# Editing a minibinder against a Candidatus Magasanikbacteria RNA-binding protein

The target is an RNA-binding protein from Candidatus Magasanikbacteria, or possibly one domain of it.

Target sequence: MPLSFLGDTLKNRIAAQTPLKKQLQASRIVECAKELLLEMFGKEQERNIAALFLKNRTLTISCANSAVAQEVRLRQQEIVNGVNAKIGKNEVDRIRYLL

Starting minibinder: SVTDFLAEVLEFLRLMLRFLQQNPSWLPEVKQENRLIARDLRASVPELAKTPEQRELIRQARRTIRAIRRLVRRVERAQQ

Co-folded model of the target and the binder:
Amino acid sequence: MPLSFLGDTLKNRIAAQTPLKKQLQASRIVECAKELLLEMFGKEQERNIAALFLKNRTLTISCANSAVAQEVRLRQQEIVNGVNAKIGKNEVDRIRYLL
Amino acid sequence: SVTDFLAEVLEFLRLMLRFLQQNPSWLPEVKQENRLIARDLRASVPELAKTPEQRELIRQARRTIRAIRRLVRRVERAQQ
Repeated sequence: MPLSFLGDTLKNRIAAQTPLKKQLQASRIVECAKELLLEMFGKEQERNIAALFLKNRTLTISCANSAVAQEVRLRQQEIVNGVNAKIGKNEVDRIRYLL
Repeated sequence: SVTDFLAEVLEFLRLMLRFLQQNPSWLPEVKQENRLIARDLRASVPELAKTPEQRELIRQARRTIRAIRRLVRRVERAQQ
């Protein structure tokens, strides 16, 4: 039995782009975003800002008030760059904030 | 390399475990994927388990597969 055939089966399974795998990847990105926001805004703002979900390369961030939303808007590129750096890949293009 | 690939498999399994903990509505998909990975890993062990490091990664992957099975059973019981 060729050894490469058996290894190829497992490799193909891990490589497959399934709905589950896309959700796992998005969940990892949100976790990285939570870490980045804590680093950028500090623990005192932790309850006022939260990474919620990633959809269509847009990271949605919950903001407790308009002052926090203004900070997120002004620092949008820093957030995008920081999250992508934590992931090690270019997975986030833009931020959307919600009040 | 085989070692890098085994580390990728382990990371995928760990992500699945954490994901199911947070998203129990995805139970059918996680359950099926875990069963298929377990089957394919078991079939690949003779080829992939050449070094102590590779064997350790496989051991950790098997532990994670079992942890996922236990969580699946817990979620299934809670849904009945």

Every structure and outcome here comes from computation, and none has been measured.

## E47M

With E47M, predicted binding holds steady against the starting design, our first parent sequence. Binder E47, on helix 2, only grazes target L3, S4 and G7, and methionine keeps just a glancing contact with L3. The glutamate seems to contribute little in this pose, and a hydrophobic replacement finds little to grip. The edit is not kept.

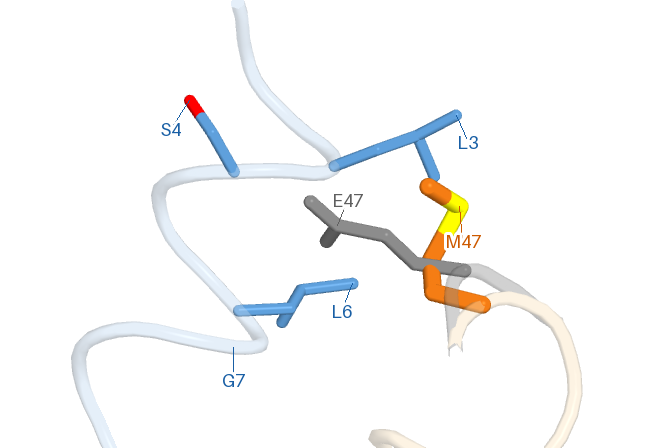
E47M near target L3, S4, L6 and G7, with the old side chain in gray, the new one in orange and target residues in blue. Only one of the repeated predictions is pictured each time, with dashes for its possible hydrogen bonds; the discussion ignores those that don't recur across predictions.

## L36G

In the L36G mutant, the modelled interaction is about as strong as before. Binder L36, on helix 2, rests against target R13, which glycine hardly reaches. The hydrogen bond from binder S44 to the backbone of target L6 also disappears. Neither contact looks essential, but with nothing gained the parent sequence stays.

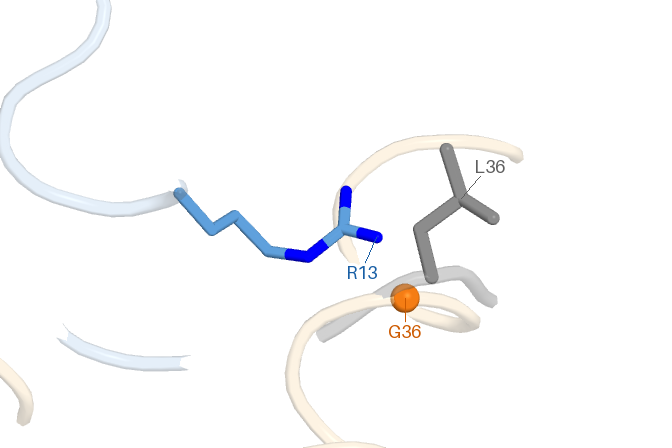
L36G beside target R13.

## E33Y+A67Q

E33Y+A67Q sends predicted binding sharply down. Binder E33, on helix 2, lies against target R13 and L20 and forms a salt bridge with the arginine, while binder A67, on helix 3, has no lasting contact with the target. The mutant cannot be placed reliably, so there are no new contacts to read. Losing the acid is the likelier cause, though the pair does not separate the edits. Both are dropped.

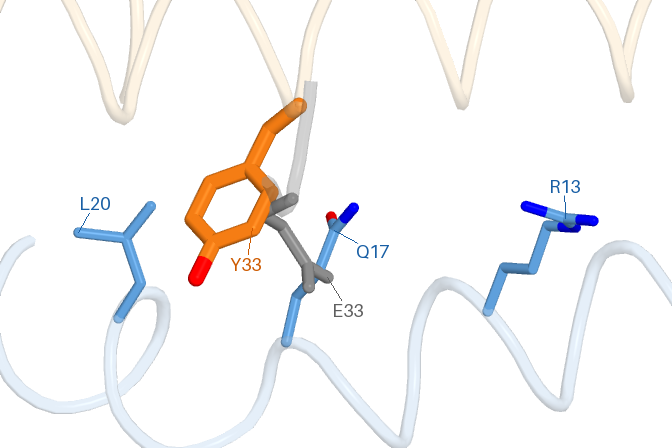
E33Y with target R13, Q17 and L20.

## E11A+E33L

In this binder, E11A+E33L greatly reduces predicted binding. The edits remove the salt bridges from binder E11, on helix 1, to target R28 and from binder E33 to target R13, and no dependable pose remains. Leucine could in principle sit against target L20, but it cannot pair with an arginine's charge. Either loss could be responsible, and neither edit is kept.

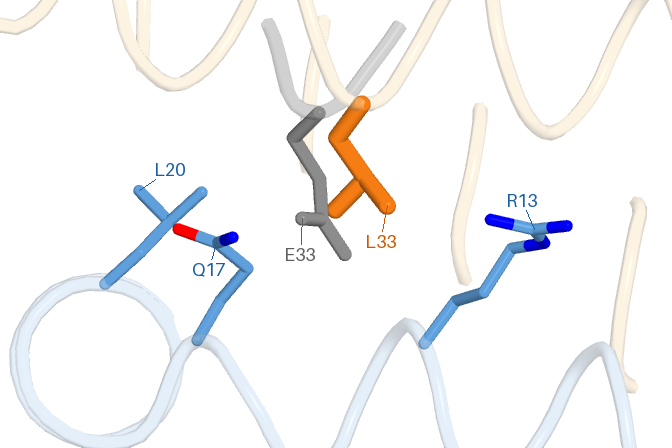
E33L with target R13, Q17 and L20.

## E33A

The prediction for E33A is severely impaired binding. Trimming binder E33 to a methyl group is enough on its own to leave the complex without a well-defined pose. Alanine is unlikely to clash and suits a helix, so the damage probably comes from losing the glutamate's charge and reach at target R13 and L20. That could also account for the preceding double mutants. E33 stays.

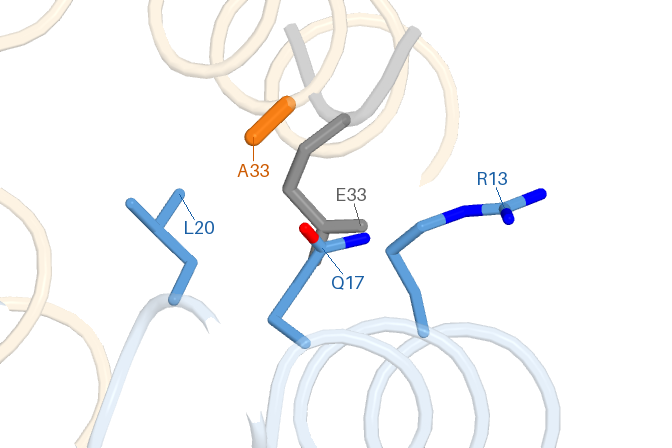
E33A with target R13, Q17 and L20.

## Q22R+S44A

With Q22R+S44A in place, computed binding is stronger than for the parent sequence. Binder Q22, on helix 1, only brushes target S27 and E31, whereas the longer, positive arginine hydrogen-bonds to S27 and makes a salt bridge with E31. On helix 2, binder S44 trades its hydrogen bond to the backbone of target L6 for alanine packing against that residue.

Elsewhere, binder F5 gains target L3 and lets go of target I14, binder E29 meets target L20, and binder E47 hydrogen-bonds to target S4. The new charge pair is an attractive explanation, but neither edit is tested alone. Both go into the new parent sequence.

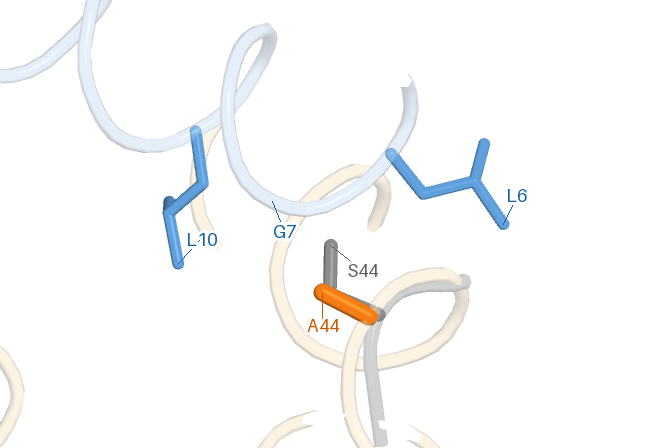
S44A with target L6, G7 and L10.

## F19Q+L41W

Predicted binding deteriorates badly with F19Q+L41W. Binder F19, on helix 1, covers target L20, Q23 and L24. Glutamine instead lies against target L24 and R28 and hydrogen-bonds to S27 and E31. At binder position 41, on helix 2, tryptophan touches target L10 as leucine does.

Helix 1 appears to slide: binder E8 and V9 leave target I14, binder F12 moves from target L24 to Q17, and binder E11 and L15 find target K89 and Q25, respectively. The new polar contacts apparently do not repay the lost hydrophobic packing, whichever edit drives the shift. The pair is discarded.

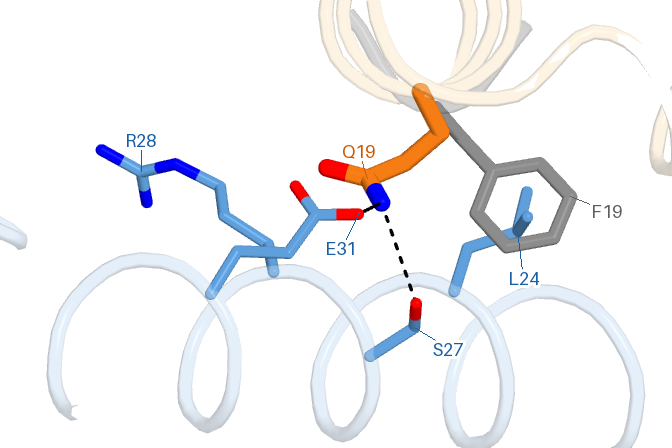
F19Q with target L24, S27, R28 and E31, the old binder superimposed on the new pose.

## A44W

In the A44W mutant, the computed interaction is greatly weakened. The tryptophan keeps alanine's contact with target L6, hydrogen-bonds to its backbone and also reaches target G7. But binder F5 loses target L3, binder L41 loses target L10, and binder E47 loses its hydrogen bond to the backbone of target S4. The bulky ring probably props this end of the interface apart, so alanine is retained.

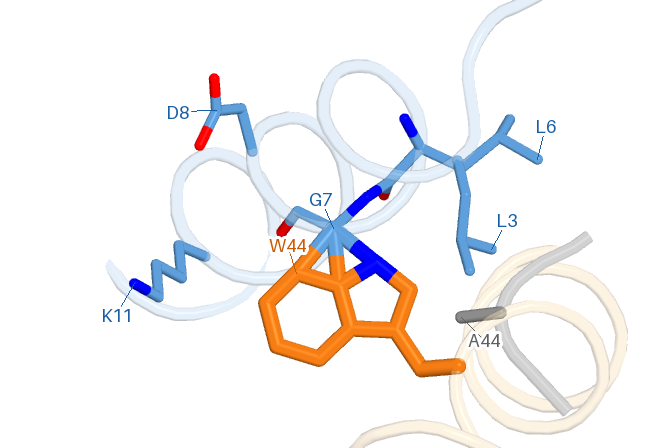
A44W with target L3, L6, G7, D8 and K11.

## E33K

E33K takes predicted binding far below that of the parent sequence, and the mutant has no trustworthy pose. In the current parent's model, binder E33 leans on target L20 without a salt bridge to R13, so its direct contacts hardly explain so large a loss. Electrostatics may: lysine puts a positive charge near target R13 and K21, where an acid should be more welcome. The edit is rejected.

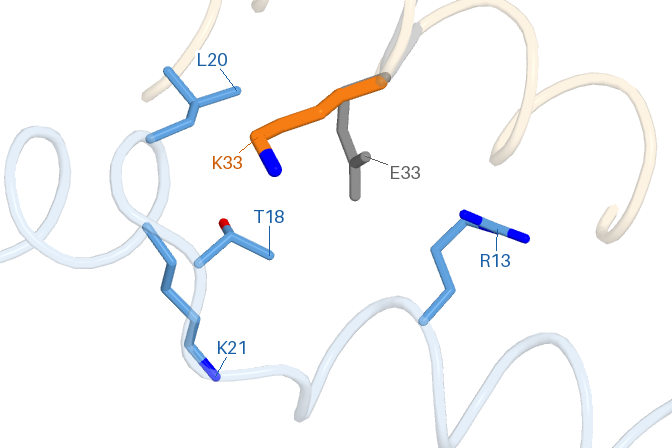
E33K overlaid on the parent's pose, with target R13, T18, L20 and K21.

## E33R+E47K

E33R+E47K cuts modelled binding drastically. In the parent, binder E33 touches target L20, while binder E47 sits against target L3 and S4, hydrogen-bonding to S4 and to the backbone at S4 and G7. With both charges reversed, no convincing complex emerges. Arginine at binder position 33 plausibly shares lysine's problem, though E47K may add to it. Neither is carried forward.

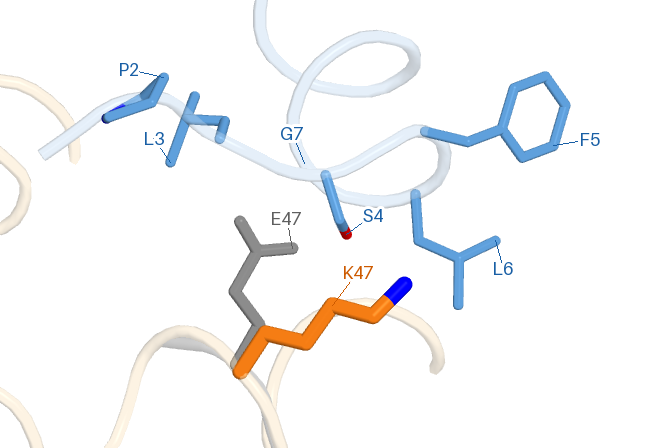
E47K overlaid on the parent's pose, with target P2, L3, S4, F5, L6 and G7.

## V30W+A44F

For V30W+A44F, the calculation gives heavily impaired binding. Both positions are on binder helix 2, with V30 against target L20 and A44 against target L6, and the mutant's placement is uncertain. Large aromatic rings may not fit where these small side chains sit. That agrees with A44W, but says little about V30W by itself. The parent sequence is unchanged.

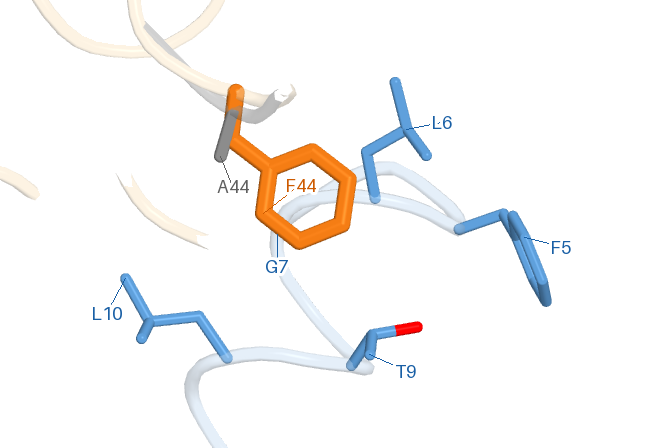
A44F overlaid on the parent's pose, with target F5, L6, G7, T9 and L10.

## F19M

With F19M in place, binding is expected to be much weaker than for the parent sequence. Binder F19 spreads across target L20, Q23 and L24, and with methionine there is no reliable pose to inspect. Hydrophobicity alone seems insufficient here, perhaps because a flexible chain cannot replace a broad, rigid ring. The phenylalanine stays.

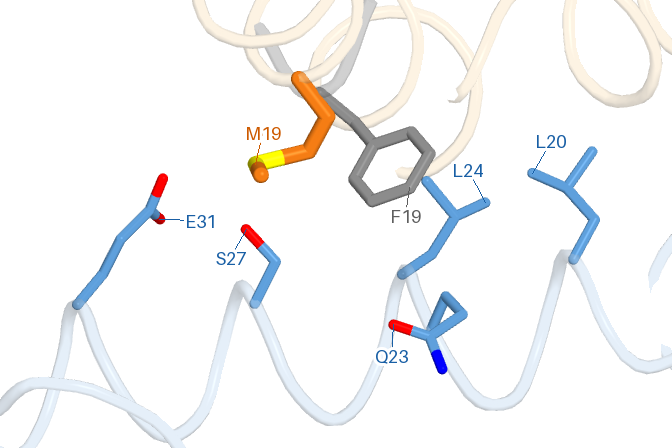
F19M overlaid on the parent's pose, with target L20, Q23, L24, S27 and E31.

## L15K+R22Y

Predicted binding falls steeply with L15K+R22Y, and the binder finds no settled position. In the parent's helix 1, L15 lies against target L24 and R28, and R22 engages target S27 and E31. Lysine would bring a like charge toward target R28, and tyrosine cannot keep the salt bridge to E31. Either could hurt, and both are set aside.

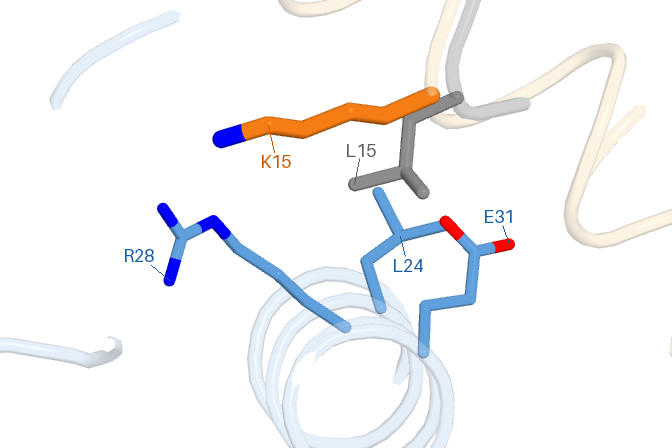
L15K with target L24, R28 and E31.

## L36G+A67Q

In the L36G+A67Q mutant, the predicted interaction is strengthened. Where binder L36 offers target R13 a side chain to lean on, G36 makes a hydrogen bond to it through the backbone, and binder E33 regains its salt bridge to the same arginine. Binder Q67, like the alanine, makes no consistent target contact.

Removing the leucine may let target R13 settle among polar partners. However, L36G alone makes no clear difference in the starting design, so the gain could depend on A67Q or on the Q22R+S44A background. Both edits join the parent sequence.

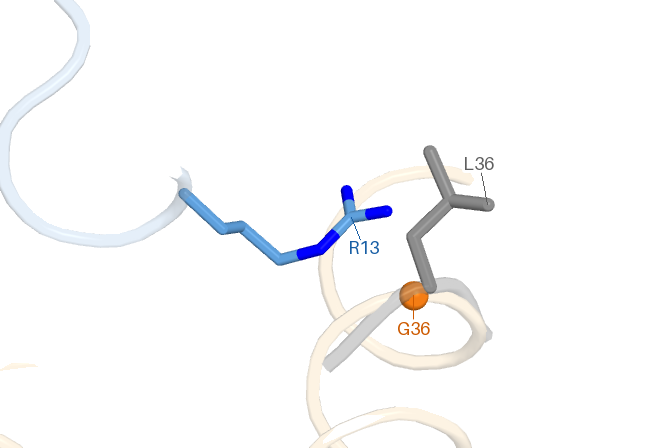
L36G and target R13.

## E47K

E47K alone brings computed binding down. Binder E47 touches and hydrogen-bonds to target S4, whereas lysine holds no stable contact. Binder F5 recovers target I14, apparently without making up the difference. Methionine may be tolerated in the starting design because E47 is scarcely engaged there. The loss is milder than with E33R+E47K, which points toward E33R in that pair, although the parents differ. E47 is kept.

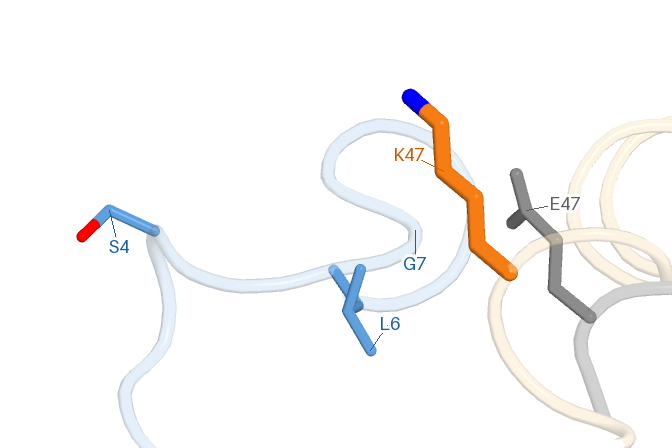
E47K with target S4, L6 and G7.

## F5Q+I37D

In this binder, F5Q+I37D reduces predicted binding by a wide margin and leaves the pose unresolved. Binder F5, on helix 1, rests on target L10 and K11, and binder I37, on helix 2, on target R13 and I14. Polar replacements probably cover the target's L10 and I14 poorly, even with R13 nearby as a possible partner for aspartate. The blame cannot be divided, and neither edit is adopted.

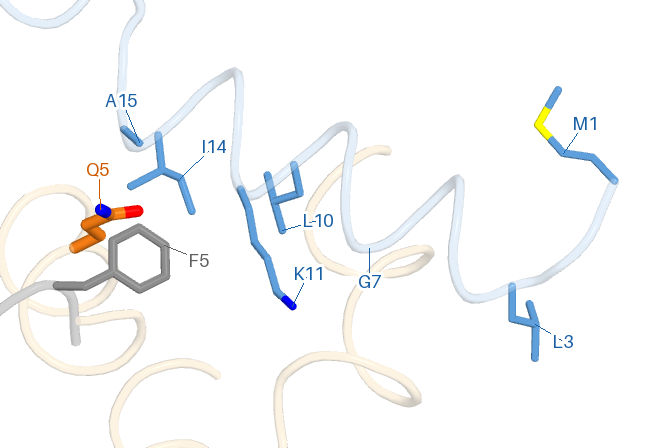
F5Q with target M1, L3, G7, L10, K11, I14 and A15.

## F12E

The prediction for F12E is improved binding. Binder F12, on helix 1, contacts target I14, K21 and L24. Glutamate gives up I14 and L24 but stays alongside K21 and forms a salt bridge with it, while binder F5 picks up target I14.

The trade probably works because neighbouring binder residues still cover the hydrophobic surface, and the target lysine now has a complementary charge. F12E enters the parent sequence.

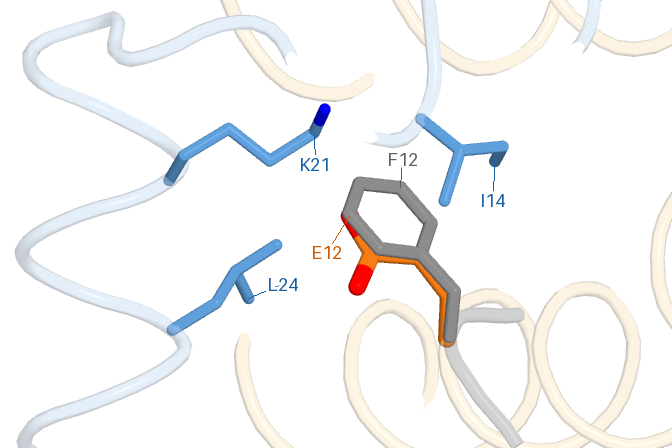
F12E with target I14, K21 and L24.

## W26L

With W26L in place, modelled binding is far weaker than for the parent sequence. Binder W26, in the loop between helices 1 and 2, spans target P19, L20 and Q23, while leucine reaches only Q23. Binder F19 also loses target L20, and binder E47 its hydrogen bond to target S4. The broad indole seems to help seat the binder well beyond its own contacts, and it is retained.

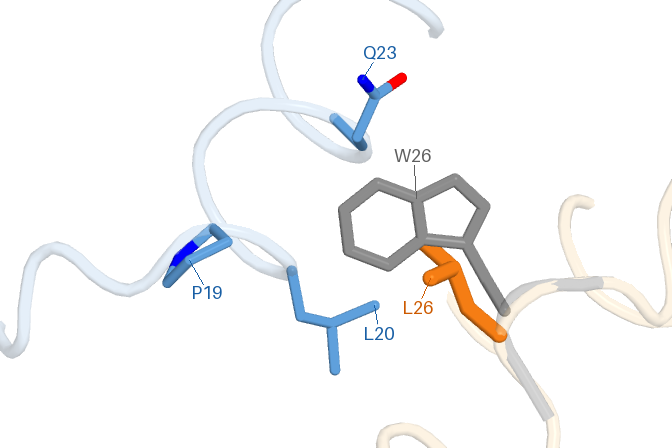
W26L with target P19, L20 and Q23.

## V9I+R39M

Predicted binding holds level with V9I+R39M. On binder helix 1, isoleucine keeps valine's contact with target I14 and adds L10. On helix 2, methionine removes a positive charge near target R13 but makes no steady contact itself. Binder E47 gains target L3 and a hydrogen bond to the backbone of S4, while binder L41 loses target L10. These changes may cancel, or each may matter little. The parent sequence stands.

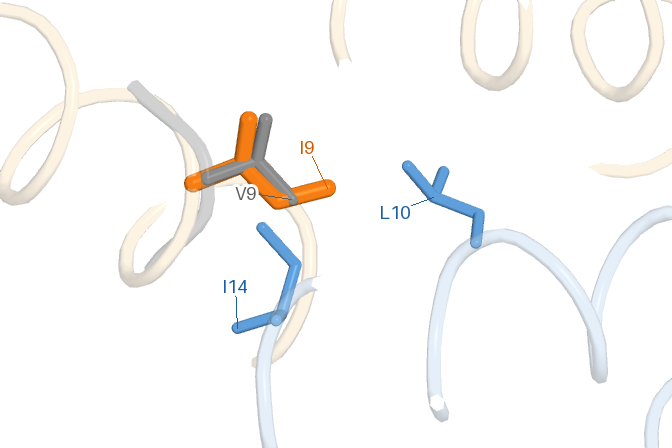
V9I with target L10 and I14.

## The final design and what this target wants

The best design carries F12E+Q22R+L36G+S44A+A67Q. It is predicted to bind far better than the starting design, with a confidently modelled interface.

Final sequence: SVTDFLAEVLEELRLMLRFLQRNPSWLPEVKQENRGIARDLRAAVPELAKTPEQRELIRQARRTIRQIRRLVRRVERAQQ

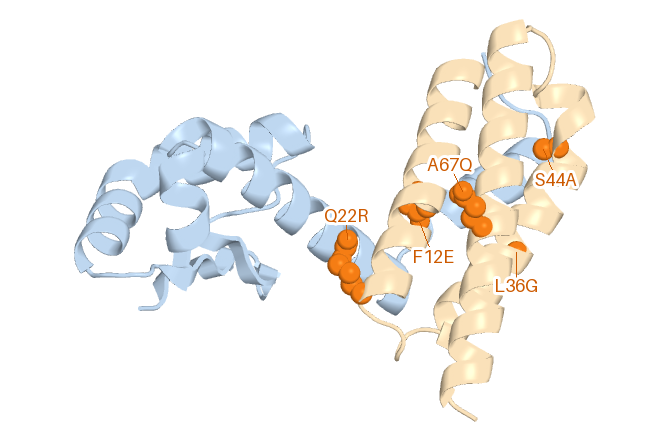
The whole final complex, with the target in pale blue, the binder in pale orange and side chains that differ from the start as orange spheres.

The predictions favor large aromatics at binder F19 and W26, over the target surface formed by P19, L20, Q23 and L24. Even the hydrophobic substitutes F19M and W26L cost a great deal. Binder L15, M16 and V30 extend that cover, while F5, V9, I37 and L41 cover the patch around target L10 and I14. The case for these rests on contacts and paired edits.

Around this hydrophobic core, the predictions favor complementary charges. Binder E33, by target R13 and K21, is the clearest case, since every mutant replacing it fares far worse. Glutamate also suits binder position 12 better than phenylalanine, pairing with target K21. In the final model, binder D40 pairs with target R13, binder R18 and R22 with target E31, and binder E47 hydrogen-bonds to target S4. Small residues fit at binder positions 36 and 44, though each arrives with a partner edit.

The changes to avoid on the binder, by these predictions, are positive charge at position 33 or 47, a bulky ring at 44, and loss of the aromatic at 19 or 26. Mutants that put polar side chains at position 5, 15, 19 or 37 also fare badly, although each carries another edit, so hydrophobic residues remain the safer choice there.